The target is ribonuclease VapC from Thermoproteota.

Target sequence: MYTEYLLDASAIYPLLLELRERFIDYAHRFSVLDLTIYEVGNTLLKEFKRGRISNLRAIVELFNEIFSYVNIVRTHIDIPKIVELALNENLTFYDASYIYTARQLGIKLVTDDKDLLRFPESINTQTLIEILTRESEESR

Starting binder: NSSAERRRALKELLRMLFDKAENKRRRRRRRGGDDDDDDDDDFFEALGDFTPDEADEFLSILRRLRRQ

A model of the two together, with the target as the first chain:
Amino acid sequence: MYTEYLLDASAIYPLLLELRERFIDYAHRFSVLDLTIYEVGNTLLKEFKRGRISNLRAIVELFNEIFSYVNIVRTHIDIPKIVELALNENLTFYDASYIYTARQLGIKLVTDDKDLLRFPESINTQTLIEILTRESEESR
Amino acid sequence: NSSAERRRALKELLRMLFDKAENKRRRRRRRGGDDDDDDDDDFFEALGDFTPDEADEFLSILRRLRRQ
């Protein structure tokens, strides 16, 4: 089963904020990398240690449940090809992994990271929200 | 069925959380706040604003999810 959109960590928070509970209605169309889950988990821990969030146990359980509704990519990680892409495009290995994976799956990367937005595979979160909202209005 | 119940509970959690965030953003705009604010900051501020009673309700819903 193929999804339509690969999300990086920068996309998770604006999409949740704007789509709210409707995120779950669309989640079957979303993929993330294992890397995405690690980054979100680390951010939650950092924000707790900074005092920004106080209900860490509840919030980590919430994200655990949210991630159960998105597809987690299970493709083989081709280190040589990802390194080649990173060198050619002057990206980190992590950023190159998102572009490589989007290309391999033939889907769009949803990101607000300016280094990734220059790629033809990329759309920003506002564009995705507009697409999803338009679809909702047309199926009315 | 338990799958539909779990989905409804998760949507309830998200609705509860982001109603707080929306109310906070509305109040900031009323005070003439700058619209340049990062959405990530708004998101994490919403996560931090729970009262003890709200946290208890949130955890109650999460326990319902775990039973699924």

Every structure and effect described here is a computed prediction, unconfirmed by experiment.

## Mutant 1

What's the verdict on L14W and F44E in the starting binder?

Result: Unfavourable, with far weaker predicted binding. Originally, binder L14 in helix 1 sits among target R20, E21, I24 and L62, while F44 in helix 2 lies against target Y13, T43, E47 and R52. The mutant cannot be placed reliably, so crowding by tryptophan and repulsion between glutamate and target E47 remain guesses. The starting design stays the baseline.

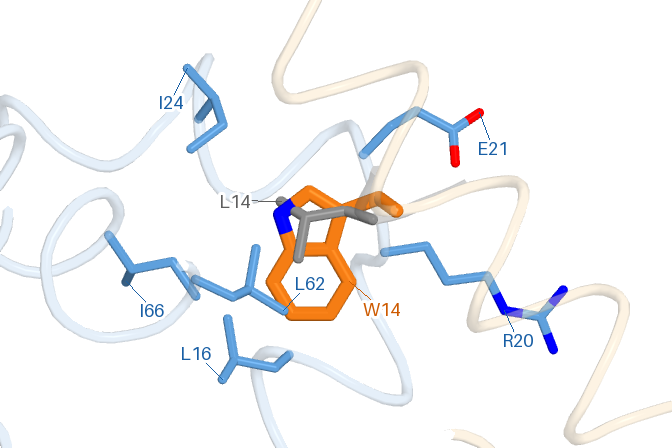
L14W, with the old side chain gray, the new one orange, and target residues including R20, I24 and L62 blue. These views use one predicted model apiece and draw its polar contacts as dashes; the text goes by what most predictions agree on, which may be fewer bonds.

## Mutant 2

Does D40Y weaken or strengthen the binder's grip?

Result: It strengthens the predicted grip and joins the baseline. In helix 2, aspartate touches only target Y13. Tyrosine keeps that contact, reaches target T43 and E47, and hydrogen-bonds to E47. This partly polar patch seems to suit a ring that covers surface and carries a hydroxyl.

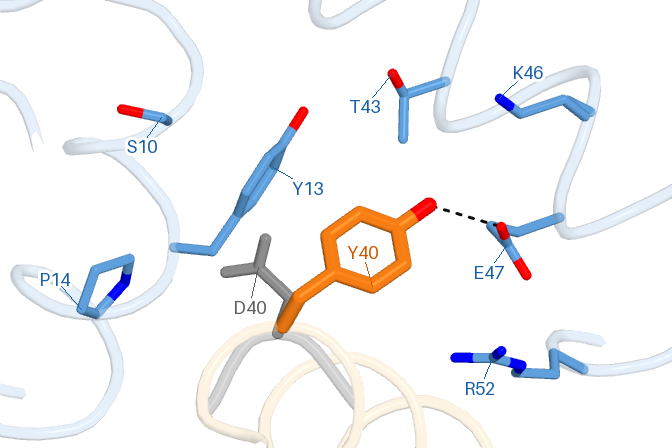
D40Y beside target Y13, T43 and E47.

## Mutant 3

So if we introduce L13P, E22G and F58K, does binding go down?

Result: Yes, predicted binding drops sharply. Binder position 13 nearly lets go of target L62, and lysine at 58, in helix 3, loses the phenylalanine's hold on target A58, I59 and L62. Proline and glycine may also destabilize helix 1, so no single edit can be blamed.

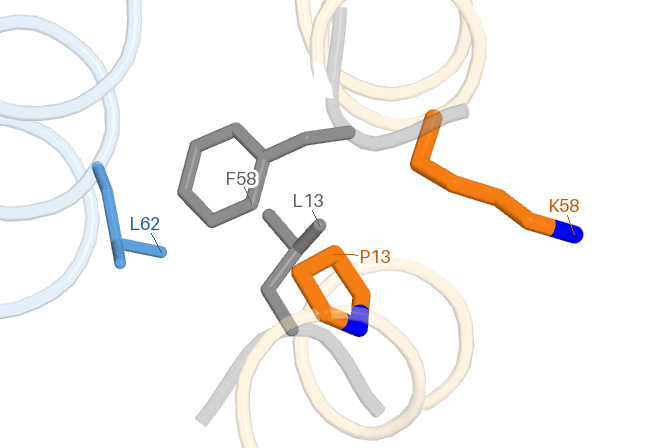
F58K and L13P near target L62, with the old binder laid onto the new pose.

## Mutant 4

What's the verdict on A21F, F43M and L47W?

Result: Unfavourable, with weaker modelled binding. Binder F21 settles against target L17, and W47 trades target I53 for L62 and F63. However, M43 loses target L16 and F63, and binder Y40 loses its hydrogen bond. The added rings apparently fail to repay these losses.

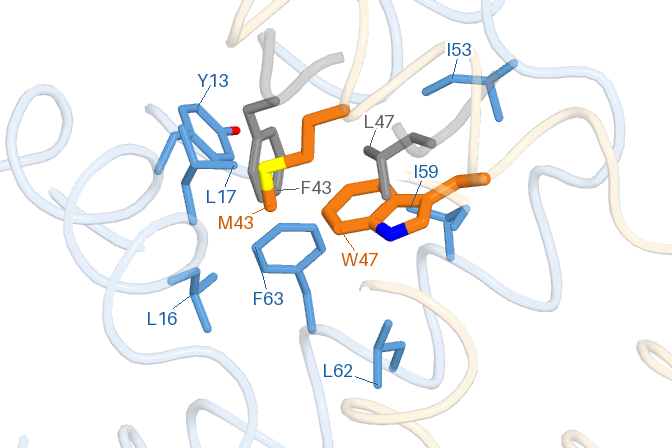
L47W and F43M among target Y13, L16, I59 and F63.

## Mutant 5

Does L14E loosen or tighten the hold?

Result: It greatly loosens the predicted hold, and no dependable bound arrangement emerges. This lone edit isolates binder position 14. Glutamate would put a charge against hydrophobic target I24 and L62 and near acidic E21, probably costing both lost hydration and repulsion.

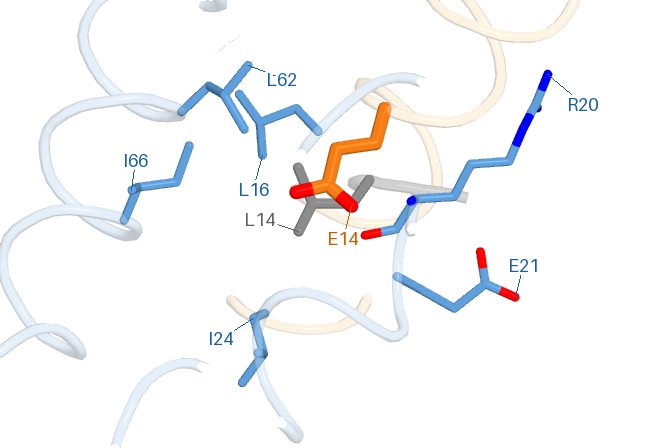
L14E amid target E21, I24 and L62.

## Mutant 6

If we make L14P, L17I and F58I, does binding fall?

Result: Yes, it is predicted to fall steeply. All three original side chains meet target L62, though binder L17 only grazes it. The mutant's placement is too uncertain to interpret, but proline is a plausible culprit because it interrupts a helix's backbone hydrogen bonding.

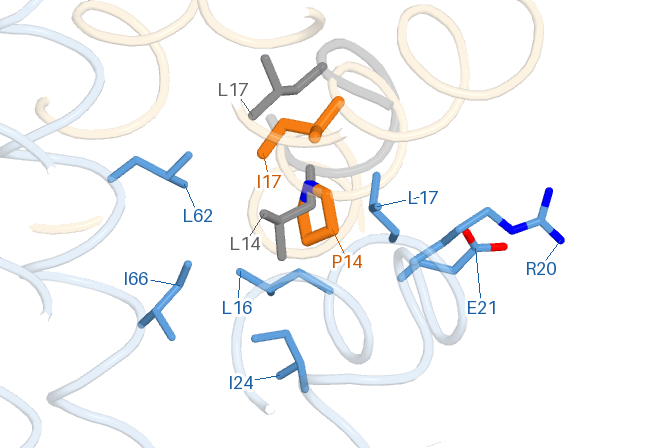
L14P and L17I near target I24, L62 and I66.

## Mutant 7

How should we judge R6K with P52E?

Result: Favourably: predicted binding improves, and both edits join the baseline. Lysine preserves the salt bridge to target E65, while E52 in helix 3 merely brushes target N55. Nearby, binder F50 gains a backbone hydrogen bond to that asparagine and binder A55 rests against it. The benefit may therefore be indirect, although some other contacts disappear.

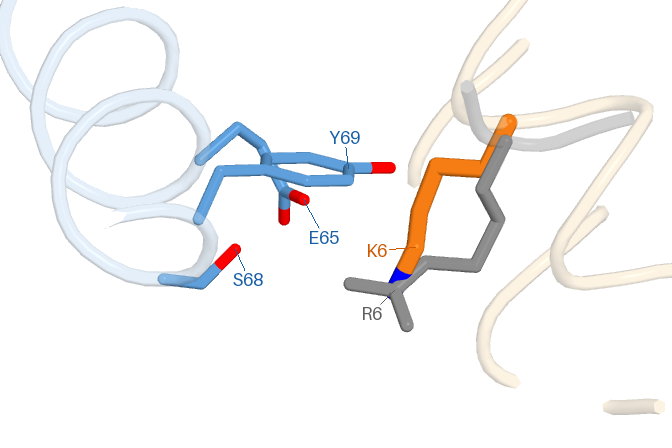
R6K beside target E65, S68 and Y69.

## Mutant 8

Do D39A, F44M and F50I weaken or strengthen the grip?

Result: They strengthen the modelled grip, and all enter the baseline. Alanine at 39, in helix 2, still touches target P14 but removes a negative charge near target E18. Binder M44 retains target Y13, E47 and R52, and loop residue I50 keeps the backbone bond to target N55. Since the edited positions gain no contacts, relief of repulsion is a reasonable explanation, though it is not tested alone.

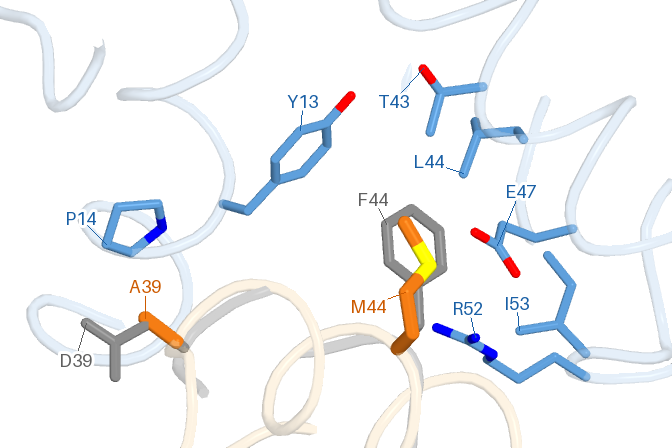
F44M and D39A near target Y13, P14, E47 and R52.

## Mutant 9

So with R7M, Y40V and A55Q, does binding go down?

Result: Yes, computed binding drops a long way. Binder M7 cannot keep arginine's salt bridge to target D25, and V40 is too short for target T43 and E47. Q55 still meets target N55, but binder I50 loses its backbone bond there. Any of these losses could contribute.

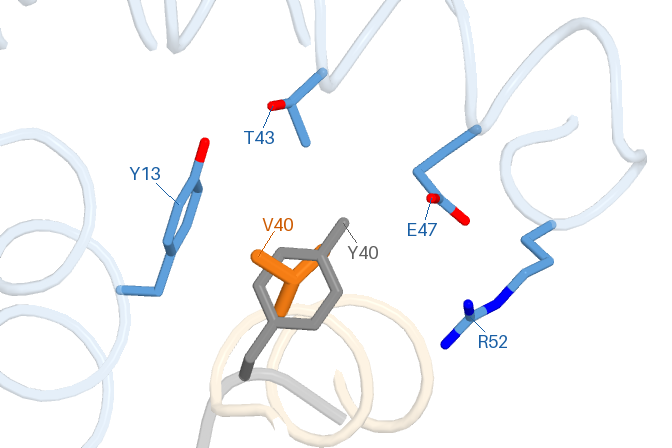
Y40V facing target Y13, T43 and E47.

## Mutant 10

What's the verdict on R7A, R15K and D36S?

Result: Neutral. Predicted binding is about the same, and the baseline stands. Binder K15 touches target E21 as arginine does, and loop position 36 has no lasting contact either way. A7 gives up target I24 and the D25 salt bridge while keeping its backbone bond to target Y69, suggesting that this bridge is dispensable.

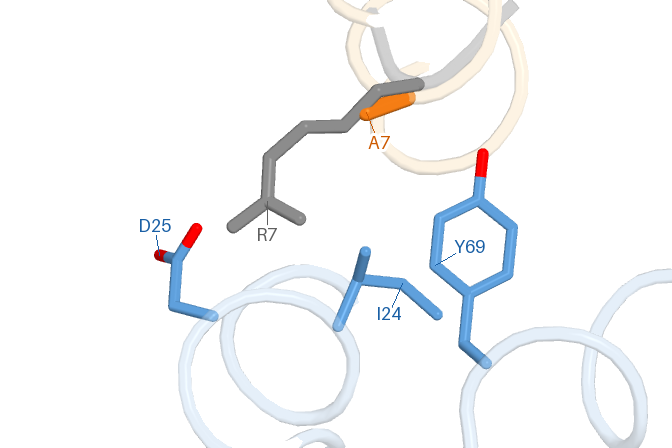
R7A beside target I24, D25 and Y69.

## Mutant 11

Does pairing R7A with L47A weaken or strengthen binding?

Result: It weakens predicted binding. Because R7A is tolerated in mutant 10, suspicion falls on L47A in helix 2. Alanine still touches target I59 and even adds I53, so its own contacts do not explain the drop. Binder L10 and L14 both lose target I66, hinting at a shift in how the binder sits.

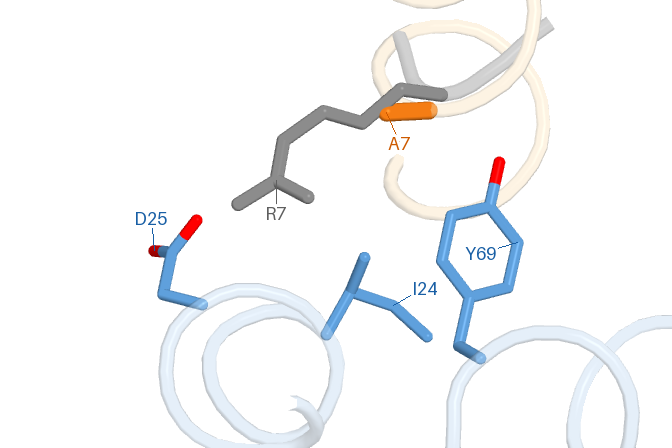
R7A with target I24, D25 and Y69.

## Mutant 12

If we introduce L14I and R63E, does binding decline?

Result: No, it is predicted to hold steady, and the baseline stays. Binder I14 loses target L62 but keeps leucine's other partners, consistent with a site that accepts a similarly sized hydrophobic group. R63E removes a positive charge near target R57 without forming a lasting contact.

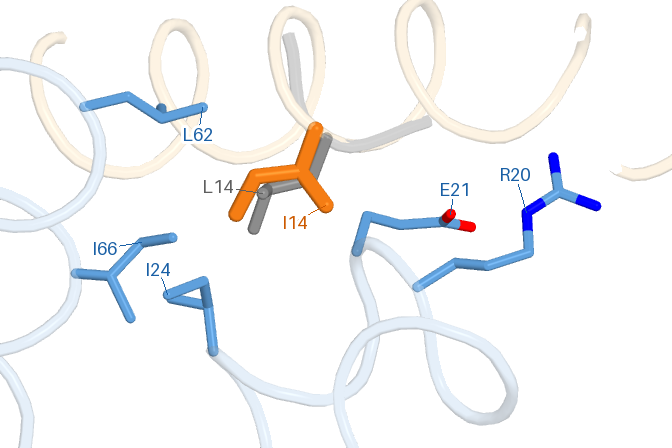
L14I among target R20, I24, L62 and I66.

## Mutant 13

What should we make of R15K, D36S and D53E?

Result: They are neutral for predicted binding and are not kept. Binder position 15 stays positive and against target E21, while positions 36 and 53 engage the target neither before nor after. The interface sees little new chemistry.

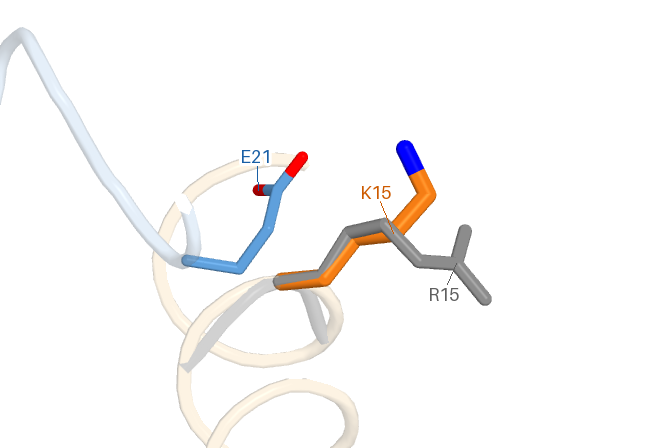
R15K next to target E21.

## Mutant 14

Do K11V, R15I and L59W loosen or tighten the grip?

Result: They loosen the predicted grip severely. Binder V11 loses target I24 and the salt bridge to D25, and I15 only skims target R20 and E21. W59 meets the same target residues as leucine: R57, A58 and E61. Removing two positive charges opposite an acidic patch may be costly, though tryptophan's bulk cannot be excluded.

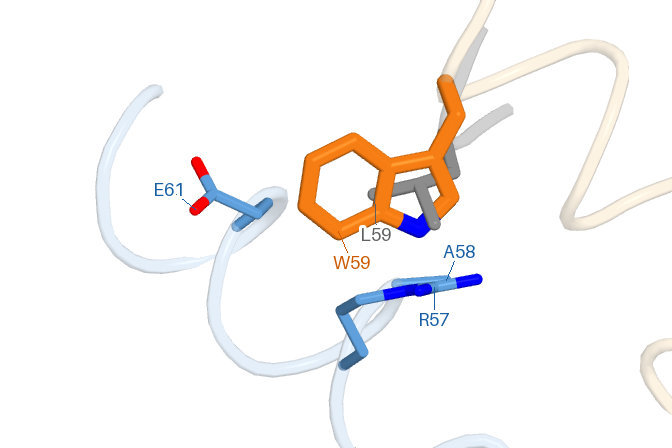
L59W against target R57, A58 and E61.

## Mutant 15

So do D19A and R63E bring binding down?

Result: No, modelled binding stays about level, leaving the baseline in place. Binder A19 gives up a salt bridge to target R20, and E63 again removes the like-charge pairing with target R57. Taken with mutant 12, this suggests neither interaction matters much, perhaps because water screens them.

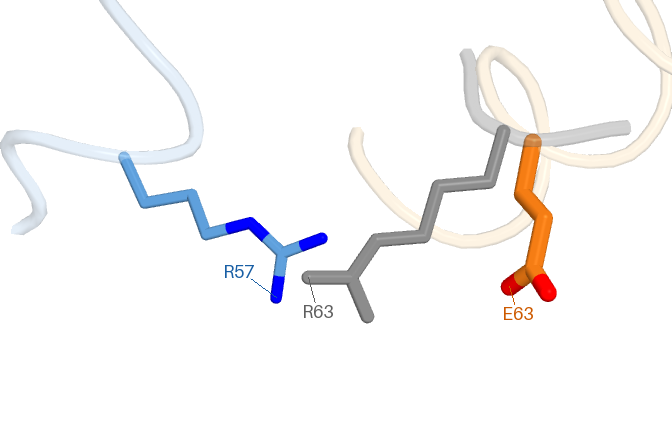
R63E near target R57.

## Mutant 16

What's the verdict on L10P?

Result: Unfavourable: predicted binding weakens. Binder L10 spans target I24, E65, I66 and Y69, whereas proline reaches only I24 and Y69. Either lost packing or strain in helix 1 could be responsible.

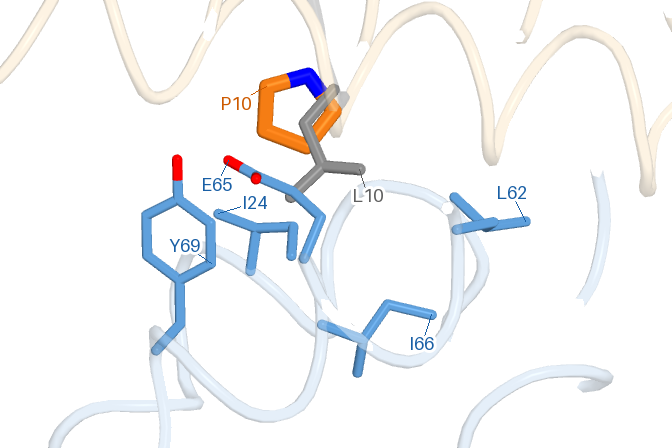
L10P among target I24, E65, I66 and Y69.

## Mutant 17

Do L10A, F18L and E22L weaken or strengthen the hold?

Result: Neither. The predicted hold is essentially unchanged, and the baseline remains. Binder A10 keeps only target E65, L18 loses target L16, and L22 forfeits a salt bridge to target R20. Alanine's tolerated loss of packing suggests that proline at 10 mainly troubles the backbone, although the accompanying edits could be compensating.

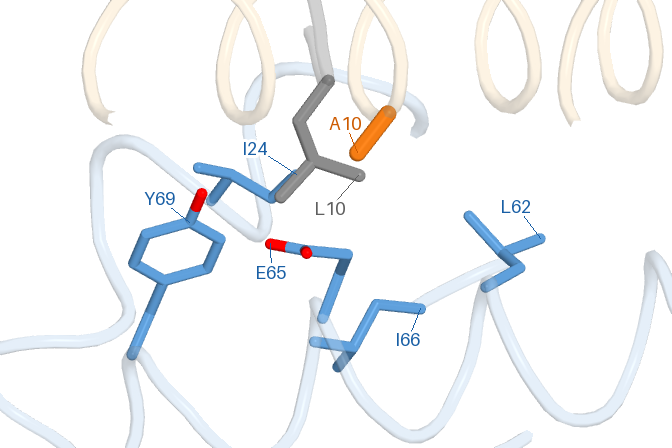
L10A facing target I24, E65, I66 and Y69.

## Mutant 18

If we introduce Y40V, M44F and L47I, does binding go down?

Result: Yes, predicted binding drops. Binder V40 again loses target T43 and the hydrogen bond to E47, while I47 scarcely reaches target I59. F44 touches more of the target than methionine does, yet does not rescue the combination.

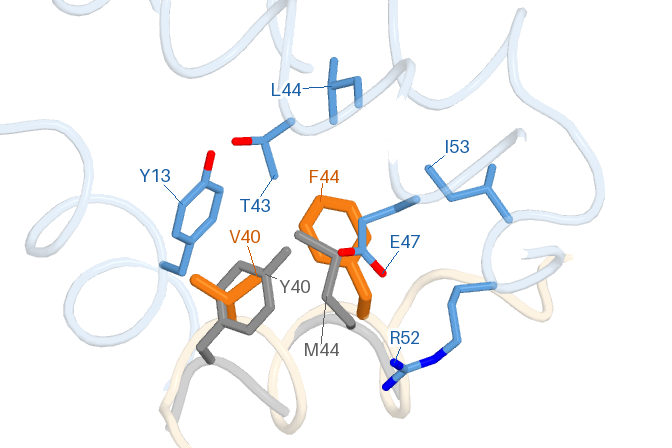
M44F and Y40V near target Y13, T43, L44 and E47.

## What does this target want?

The best design is mutant 8, carrying R6K, D39A, D40Y, F44M, F50I and P52E, with far stronger predicted binding than the start.

Final binder: NSSAEKRRALKELLRMLFDKAENKRRRRRRRGGDDDDDAYDDFMEALGDITEDEADEFLSILRRLRRQ

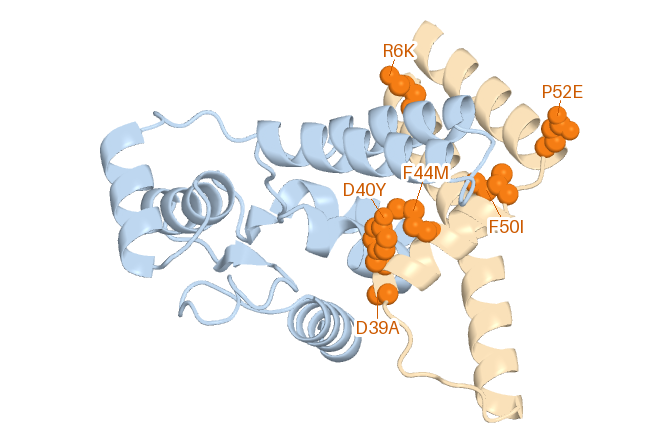
The final complex, with the target pale blue, the binder pale orange and the changed side chains as orange spheres.

The predictions favour leucine or isoleucine at binder position 14, against target I24 and I66, and tyrosine at 40, reaching target Y13, T43 and E47. Combined edits suggest, less firmly, keeping hydrophobic F43, L47 and F58 on the binder, a small neutral residue at 39 near target E18, positive charges at 11 and 15 opposite target D25 and E21, and the backbone bond from 50 to target N55.

They disfavour proline in helix 1, glutamate at 14 and probably a short side chain at 40. The salt bridges from binder positions 7, 19 and 22 each appear expendable, so a contact's presence alone does not show that it carries the interface.